Substitutions in a minibinder against a bacterial helix-turn-helix domain-containing protein

Target sequence: MTTLKVGIADPEEMKARTMRIARGEEKAKAGDPKVWFASTESFARILSAPNREMLRIIAEQAPDSLDELAALTDRAKSNLSRTLKTMTGYGLIRMERDGRKLAPKLIHDRVVLELALNGRRQPSRRKETDHE

Starting binder: SFMMNQVKALLKEFGAKDVIDLTPDEQLKFAAKLLKRLKSEPGADEKTFKKAEKLAQKLVNKYYDYVAKMQQ

A model of the two together, with the target as the first chain:
Amino acid sequence: MTTLKVGIADPEEMKARTMRIARGEEKAKAGDPKVWFASTESFARILSAPNREMLRIIAEQAPDSLDELAALTDRAKSNLSRTLKTMTGYGLIRMERDGRKLAPKLIHDRVVLELALNGRRQPSRRKETDHE
Amino acid sequence: SFMMNQVKALLKEFGAKDVIDLTPDEQLKFAAKLLKRLKSEPGADEKTFKKAEKLAQKLVNKYYDYVAKMQQ
């Protein structure tokens, strides 16, 4: 019952920012995206219609293995395995061990993309009159 | 050494024997925790902190390179 907030940022910028936070030179802000995509195209690719259908099946039918998920989605196991690995890396799902099987589980039930249309510039404290 | 003792203690908290045993996201968390711990530790000198900073930078770079590769 949670929302994953995602954003778009250059990976090199995120390396630098993450180090500033780790060194105590910058504070992570409440409301910052938890996950960062390099592009909107990459975001759209991982949350394509087929992949969203797969996530719905995971949530509603709770498959207990990759084999069961493949049967339910009518997708090849190799394709699903790659997609699940990618989604695990983004924190969209986790793989849960049940004996000898690994079963996919949703971590979040919503995704929100925050997109800054004026680039990645930090908000300014400058607030002026309504000149435009 | 002092830094290696701190690394070993933190690895134990993660349930690991070596940094390589951590997942990429765990290595990212490890890097941030290591720097925070050493910054507040009275026994950490500048050379120790700089060594930890180099390790943390490598782990942060590894994480974002991993994420970028997954987006291909």
């Amino acid at each position: 019952m949670t929302t994953l907030k995602v954003g778009i940022a250059d990976p090199e910028e995120m390396k630098a920012r993450t180090m500033r936070i780790a060194r105590g030179e910058e504070k992570a802000k409440a409301g910052d995206p938890k996950v960062w995509f390099a592009s909107t195209e990459s975001f759209a690719r991982i949350l394509s219609a087929p992949n969203r259908e797969m996530l719905r099946i995971i949530a509603e039918q709770a498959p207990d293995s990759l084999d069961e998920l493949a049967a339910l989605t009518d997708r090849a196991k190799s394709n699903l395995s790659r997609t699940l690995k990618t989604m695990t890396g983004y924190g969209l799902i986790r793989m849960e061990r049940d004996g000898r099987k690994l079963a996919p589980k949703l971590i979040h039930d919503r995704v929100v993309l925050e997109l800054a249309l004026n680039g990645r510039r930090q908000p300014s404290r400058r607030k002026e009159t309504d000149h435009e | 050494s002092f830094m290696m003792n701190q690394v070993k203690a933190l690895l134990k908290e993660f349930g690991a024997k070596d940094v390589i045993d951590l997942t990429p996201d765990e290595q990212l968390k490890f890097a941030a925790k290591l720097l925070k711990r050493l910054k507040s530790e009275p026994g950490a000198d500048e050379k120790t902190f700089k060594k930890a900073e180099k390790l943390a930078q490598k782990l942060v770079n590894k994480y974002y390179d991993y994420v970028a590769k997954m987006q291909q």

All structures and binding effects described here are computed predictions rather than laboratory measurements.

1. The starting binder is the current lead, and its Glu26 makes no steady target contact. Does E26Q make it stick better? Prediction: No, binding stays roughly where it was. Gln26 is equally uninvolved, so this charge seems unimportant. The lead is unchanged.

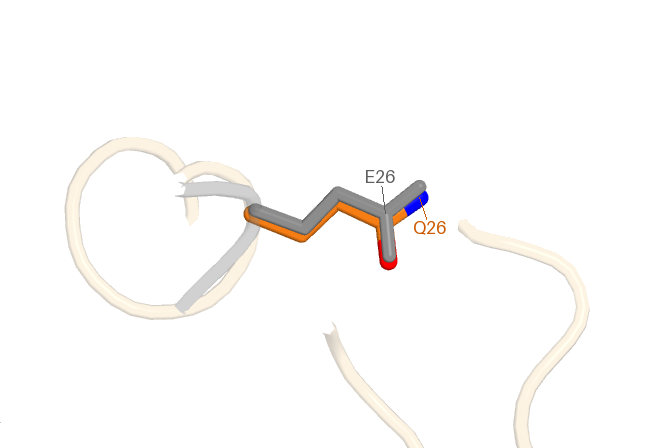
E26Q, with no target residue near enough to draw; close-ups show old side chains gray, new ones orange and target residues blue. These views use one predicted model apiece and draw its polar contacts as dashes; the text goes by what most predictions agree on, which may be fewer bonds.

2. This mutant combines A32F, A56G, Y64K and Q72R. Binder Ala32 touches target Ala22, and binder Ala56 target Met19; Gln72 is free. Binder Tyr64 lies against target Met14, Lys15 and Thr18, hydrogen bonding to the last. Is binding better or worse? Prediction: Far worse. No reliable bound arrangement emerges. Replacing a ring with a positive charge beside target Lys15 is a plausible cause, but is not isolated.

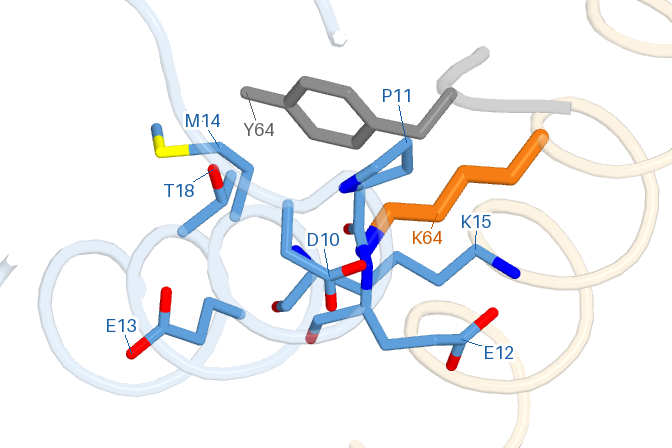
Y64K overlaid on the earlier design's pose, near target Met14, Lys15 and Thr18.

3. Binder Glu53 and Asp65 form salt bridges with target Arg23 and Lys15, respectively. Binder Val60 touches target Lys15, Thr18 and Met19, and binder Met70 target Thr86 and Gly89. Do E53M, V60I, D65H and M70R sacrifice binding strength? Prediction: Yes, strength is sacrificed. Ile60 keeps its partners and Met53 still meets target Arg23, but His65 disengages and Arg70 only grazes target Gly89. Losing both salt bridges probably contributes.

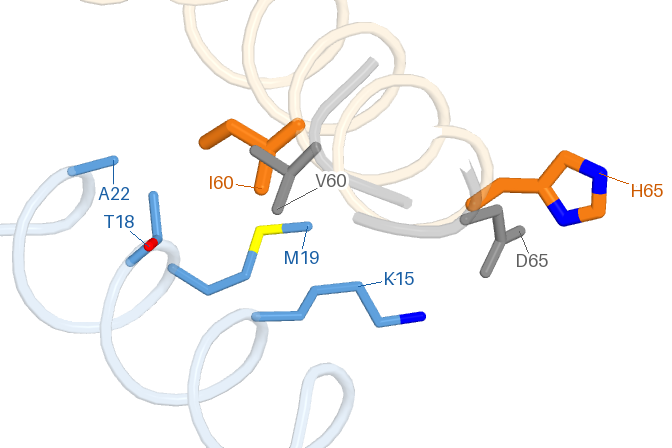
V60I and D65H with target Lys15, Thr18, Met19 and Ala22.

4. V60T and Y64Q alter two binder residues that share target Lys15 and Thr18. Do they leave affinity intact? Prediction: No, affinity drops sharply. The model cannot place this mutant with confidence. Both replacements are more polar, suggesting that this patch needs hydrophobic cover.

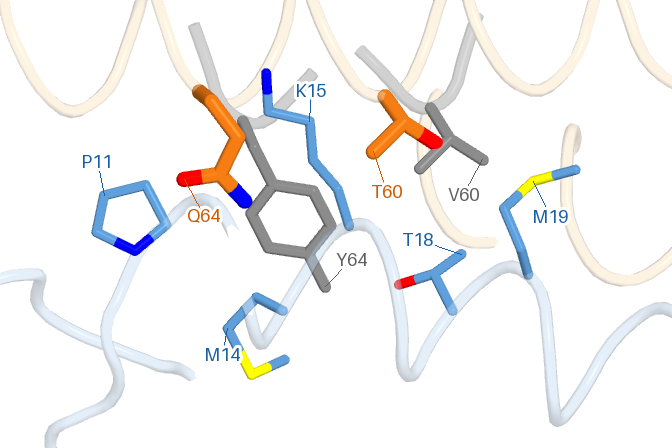
Y64Q and V60T with target Met14, Lys15, Thr18 and Met19.

5. Q72H changes the binder's last residue, which has no steady target contact. Where does this mutant stand? Prediction: Behind the current lead. His72 finds no partner either. Binder Met70 loses its contact with target Gly89, but the contacts offer no clear explanation.

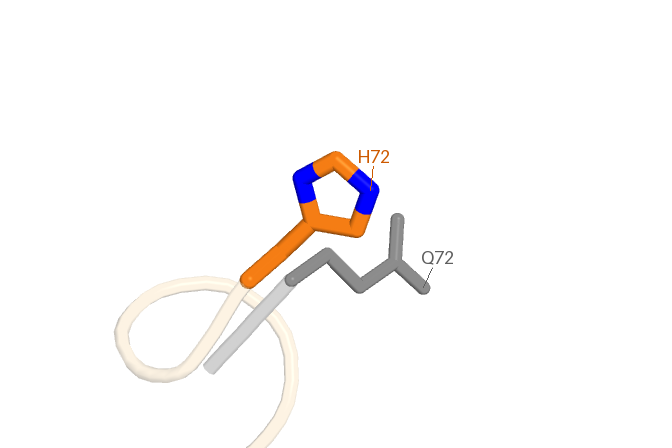
Q72H, with no target residue near enough to draw.

6. Binder Glu53 pairs with target Arg23, while binder Ala56 and Asn61 touch target Met19 and Lys15, respectively. Would E53L, A56V and N61L tighten or loosen the grip? Prediction: Loosen it greatly. No dependable complex is modelled. Leucine cannot pair with the target's positive charges, and valine may crowd its Met19, though these effects cannot be separated.

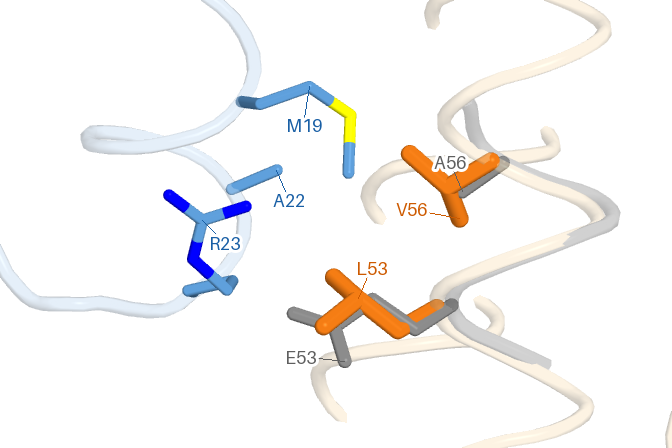
E53L and A56V overlaid on the earlier design's pose, near target Met19, Ala22 and Arg23.

7. Binder Lys12 is away from the interface, Asn61 touches target Lys15, and binder Tyr64 hydrogen bonds to target Thr18. Do K12E, N61D and Y64F improve binding? Prediction: No, they make it worse. Glu12 stays free, and Asp61 touches target Lys15 without a salt bridge. Phe64 keeps target Met14 and Lys15 but loses Thr18, so the missing hydroxyl is a likely culprit, despite new contacts elsewhere.

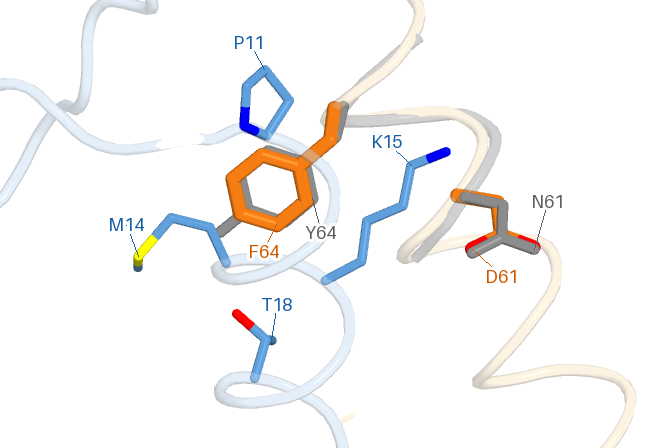
Y64F and N61D with target Pro11, Met14, Lys15 and Thr18.

8. Binder Lys39 hydrogen bonds to the backbone of target Arg23, and binder Met70 rests against target Thr86 and Gly89. Do K39T and M70W leave binding better or worse? Prediction: Better, and this mutant becomes the current lead. Thr39 gives up the hydrogen bond, while Trp70 meets target Thr86 and Tyr90. The broad ring may add useful packing, though neither substitution is tried alone.

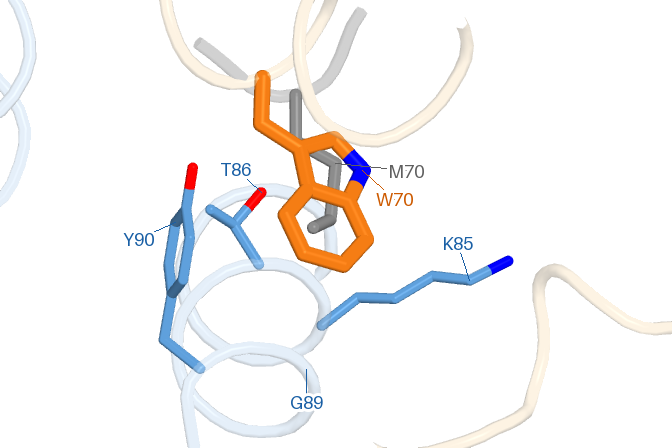
M70W with target Lys85, Thr86, Gly89 and Tyr90.

9. Binder Val67 touches target Tyr90. Does V67F sacrifice strength? Prediction: No, strength improves, and Phe67 is carried forward. It reaches target Thr86, Gly89 and Tyr90, with a backbone hydrogen bond to the last. Binder Asp21 gains a salt bridge with target Lys85, and binder Pro24 meets target Gly89 and Tyr90. The larger side chain probably seats the binder more fully against this helix.

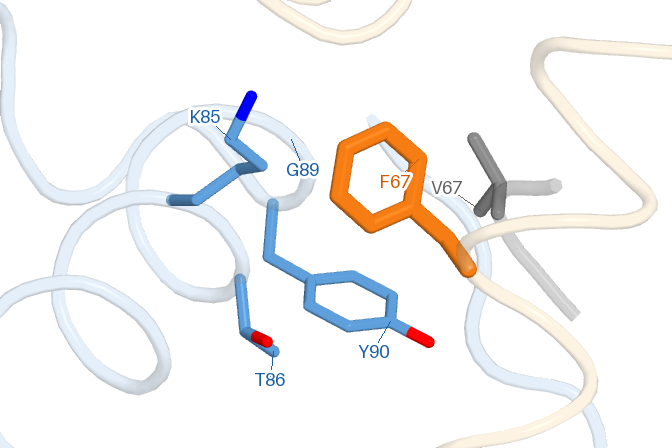
V67F with target Lys85, Thr86, Gly89 and Tyr90.

10. Next come Q27F, F49N, F67V and A68I. Binder Gln27 grazes target Thr18, binder Phe49 is free, Phe67 holds the contacts just described, and Ala68 touches target Pro11. Is affinity left intact? Prediction: Affinity actually increases, giving a new lead. Phe27 settles against target Thr18, binder Ile68 spans target Pro11 and Met14, and binder Leu28 gains target Ile21; Asn49 stays free. This hydrophobic packing may outweigh Val67's faint contact and the lost bridge to target Lys85.

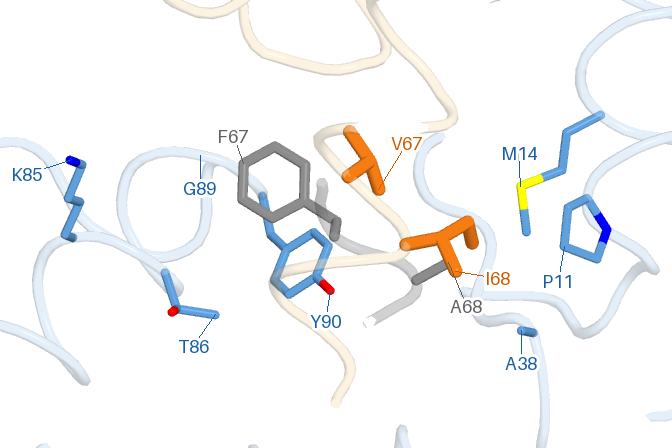
F67V and A68I with target Pro11, Met14, Thr86 and Tyr90.

11. Binder Tyr64 still covers target Met14, Lys15 and Thr18. Where does Y64D stand? Prediction: Far behind the current lead. Asp64 retains only target Lys15, losing the other packing and the hydrogen bond. This single substitution suggests that a negative charge, even beside a lysine, cannot replace tyrosine's ring and hydroxyl.

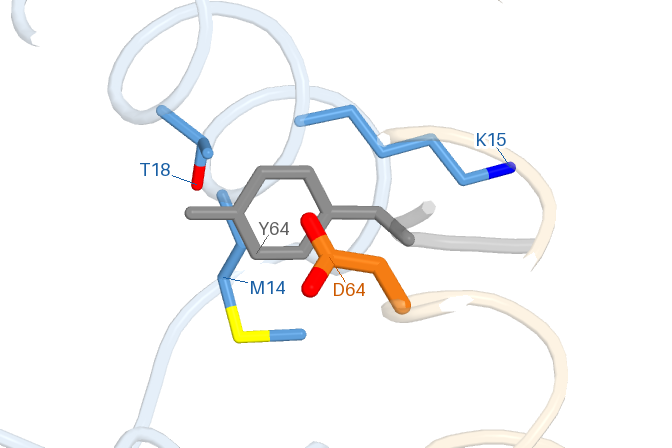
Y64D with target Met14, Lys15 and Thr18.

12. Binder Lys54 has no steady partner on the target. Would K54R tighten or loosen the grip? Prediction: Neither, likely. Arg54 keeps the charge and also stays out of the interface. It is not adopted.

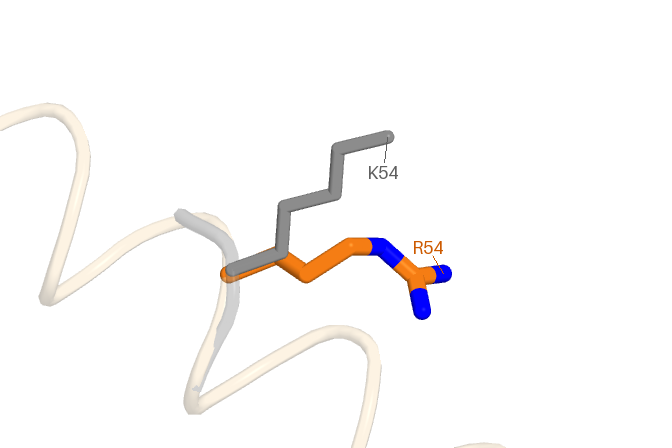
K54R, with no target residue near enough to draw.

13. Binder Glu26 is free, Asn61 touches target Lys15, and binder Trp70 now lies against target Lys85. Do E26Q, N61D and W70M make the binder stick better? Prediction: Yes, binding improves, and all three are carried forward. Gln26 remains free and Met70 only brushes target Thr86, while binder Asp61 forms a salt bridge with target Lys15. That bridge may help, but N61D also appears in the weaker mutant 7, where no bridge forms.

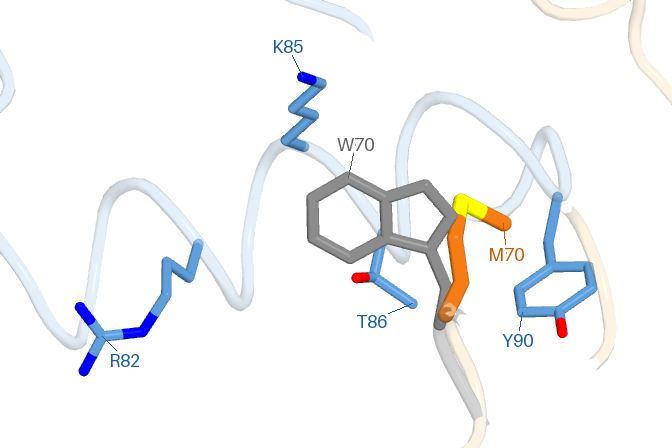
W70M with target Arg82, Lys85, Thr86 and Tyr90.

14. Binder Leu28 touches target Thr18 and Ile21, and binder Tyr64 hydrogen bonds to that threonine. Binder Tyr66 and Val67 graze target Lys85 and Tyr90, respectively. Are L28F, Y64F, Y66L and V67I better or worse for binding? Prediction: Far worse. Ile67 sits closer against target Tyr90, but binder Leu66 disengages and Phe28 loses target Ile21. Phe64 keeps the packing without the hydrogen bond, again suggesting that the hydroxyl matters.

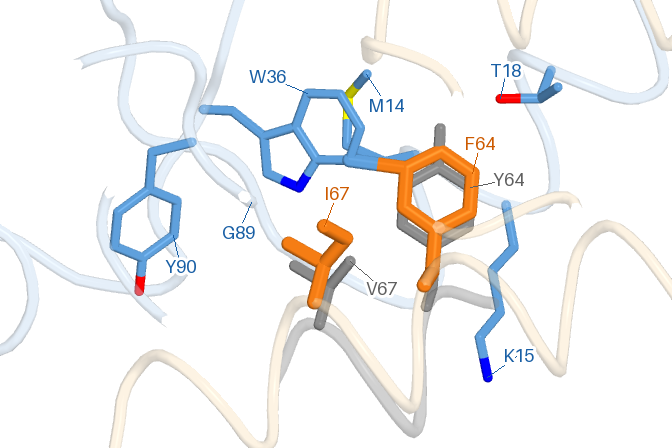
Y64F and V67I with target Met14, Lys15, Thr18 and Tyr90.

15. Binder Glu53 and Asp61 bridge to target Arg23 and Lys15, and binder Ala56 touches target Met19. Do E53D, A56S and D61N sacrifice strength? Prediction: No, strength is about preserved, and the lead stays. Asp53 keeps its salt bridge and Ser56 its contact, so a shorter acid and another small residue seem tolerated. Asn61 only skims target Lys15, suggesting that the bridge from position 61 is dispensable.

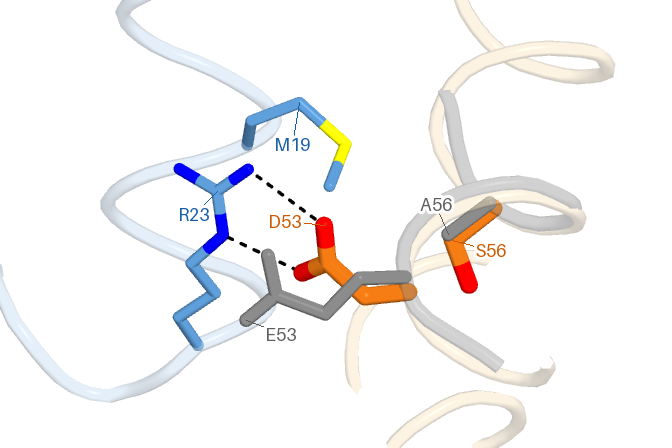
E53D and A56S with target Met19 and Arg23.

16. Binder Pro24 touches target Val35 and Tyr90, binder Phe27 target Thr18, and binder Val60 target Lys15, Thr18 and Met19. Do P24G, F27Y and V60R leave affinity intact? Prediction: No, affinity drops. Tyr27 keeps its contact, but Gly24 merely grazes target Lys34. Arg60 loses target Thr18, and binder Ala56 and Asp61 lose packing too. A long, positive side chain probably fits poorly beside target Lys15, and losing proline may add to the cost.

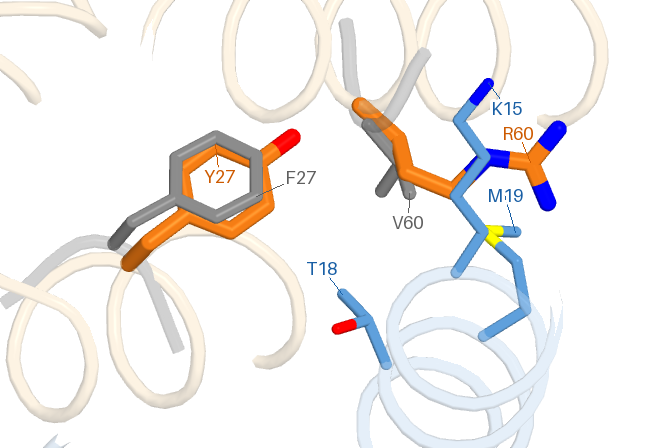
V60R and F27Y with target Lys15, Thr18 and Met19.

17. Binder Leu28 rests against target Thr18 and Ile21, while binder Ala31 and Ala32 lightly touch the same helix around target Ala22. Where does a mutant with L28Y, A31M and A32Y stand? Prediction: Behind the current lead. Tyr28 adds target Ala28 and a hydrogen bond to target Arg17. Binder Met31 and Tyr32 both press against target Ala22, with the tyrosine also reaching target Gly24. These added contacts do not explain the decline; crowding is one possibility.

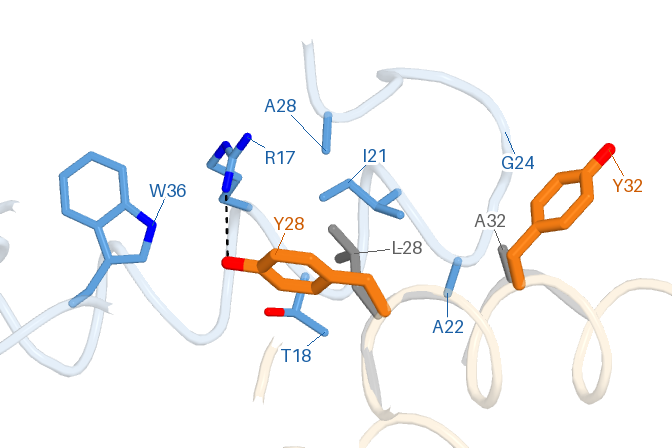
L28Y and A32Y with target Arg17, Thr18, Ile21, Ala22 and Gly24.

18. Binder Asp25 forms a salt bridge with target Lys34. Binder Leu28 and Ala32 sit as just described, and Ile68 touches target Pro11 and Met14. Would D25M, L28M, A32L and I68F tighten or loosen the grip? Prediction: Loosen it. Met28 keeps its partners, Leu32 meets target Ala22, and binder Phe68 adds target Ala38. Met25 touches target Lys34 but cannot pair with its charge, a loss the extra bulk may fail to repay.

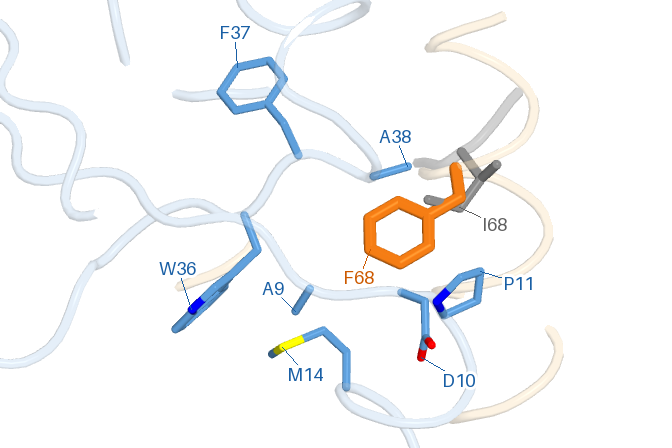
I68F with target Pro11, Met14, Trp36, Phe37 and Ala38.

The best design overall is mutant 13, predicted to bind far better than the start, with a confidently modelled interface. Its net substitutions are E26Q, Q27F, K39T, F49N, N61D and A68I.

Final binder: SFMMNQVKALLKEFGAKDVIDLTPDQFLKFAAKLLKRLTSEPGADEKTNKKAEKLAQKLVDKYYDYVIKMQQ

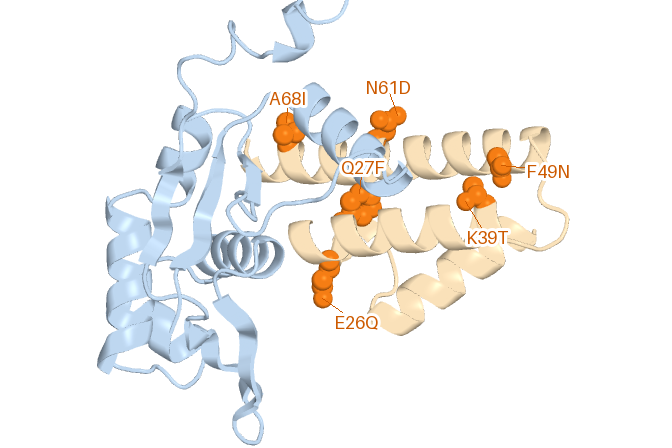
The final complex, with the target pale blue, the binder pale orange and side chains that differ from the start as orange spheres.

The predictions favor hydrophobic cover along the target helix from Pro11 to Arg23. On the binder, that means tyrosine at 64, hydrogen bonded to target Thr18, a compact nonpolar residue at 60 and a small one at 56, supported by Phe27, Leu28 and Ile68. They also favor acids at binder positions 25, 53 and 65, facing target Lys34, Arg23 and Lys15; another at 61 appears optional. Binder Pro24 and Gln71 extend the interface to the target's strand around Val35 to Phe37 and to its Tyr90. Rings at binder positions 67 and 70 accompany predicted gains but prove dispensable.

The predictions disfavor replacing binder Tyr64, putting polar or positive residues at 60, trading the acids for hydrophobic side chains, and adding bulk at 28 and 32. Most of this evidence comes from combined substitutions, with the clearest case being Tyr64.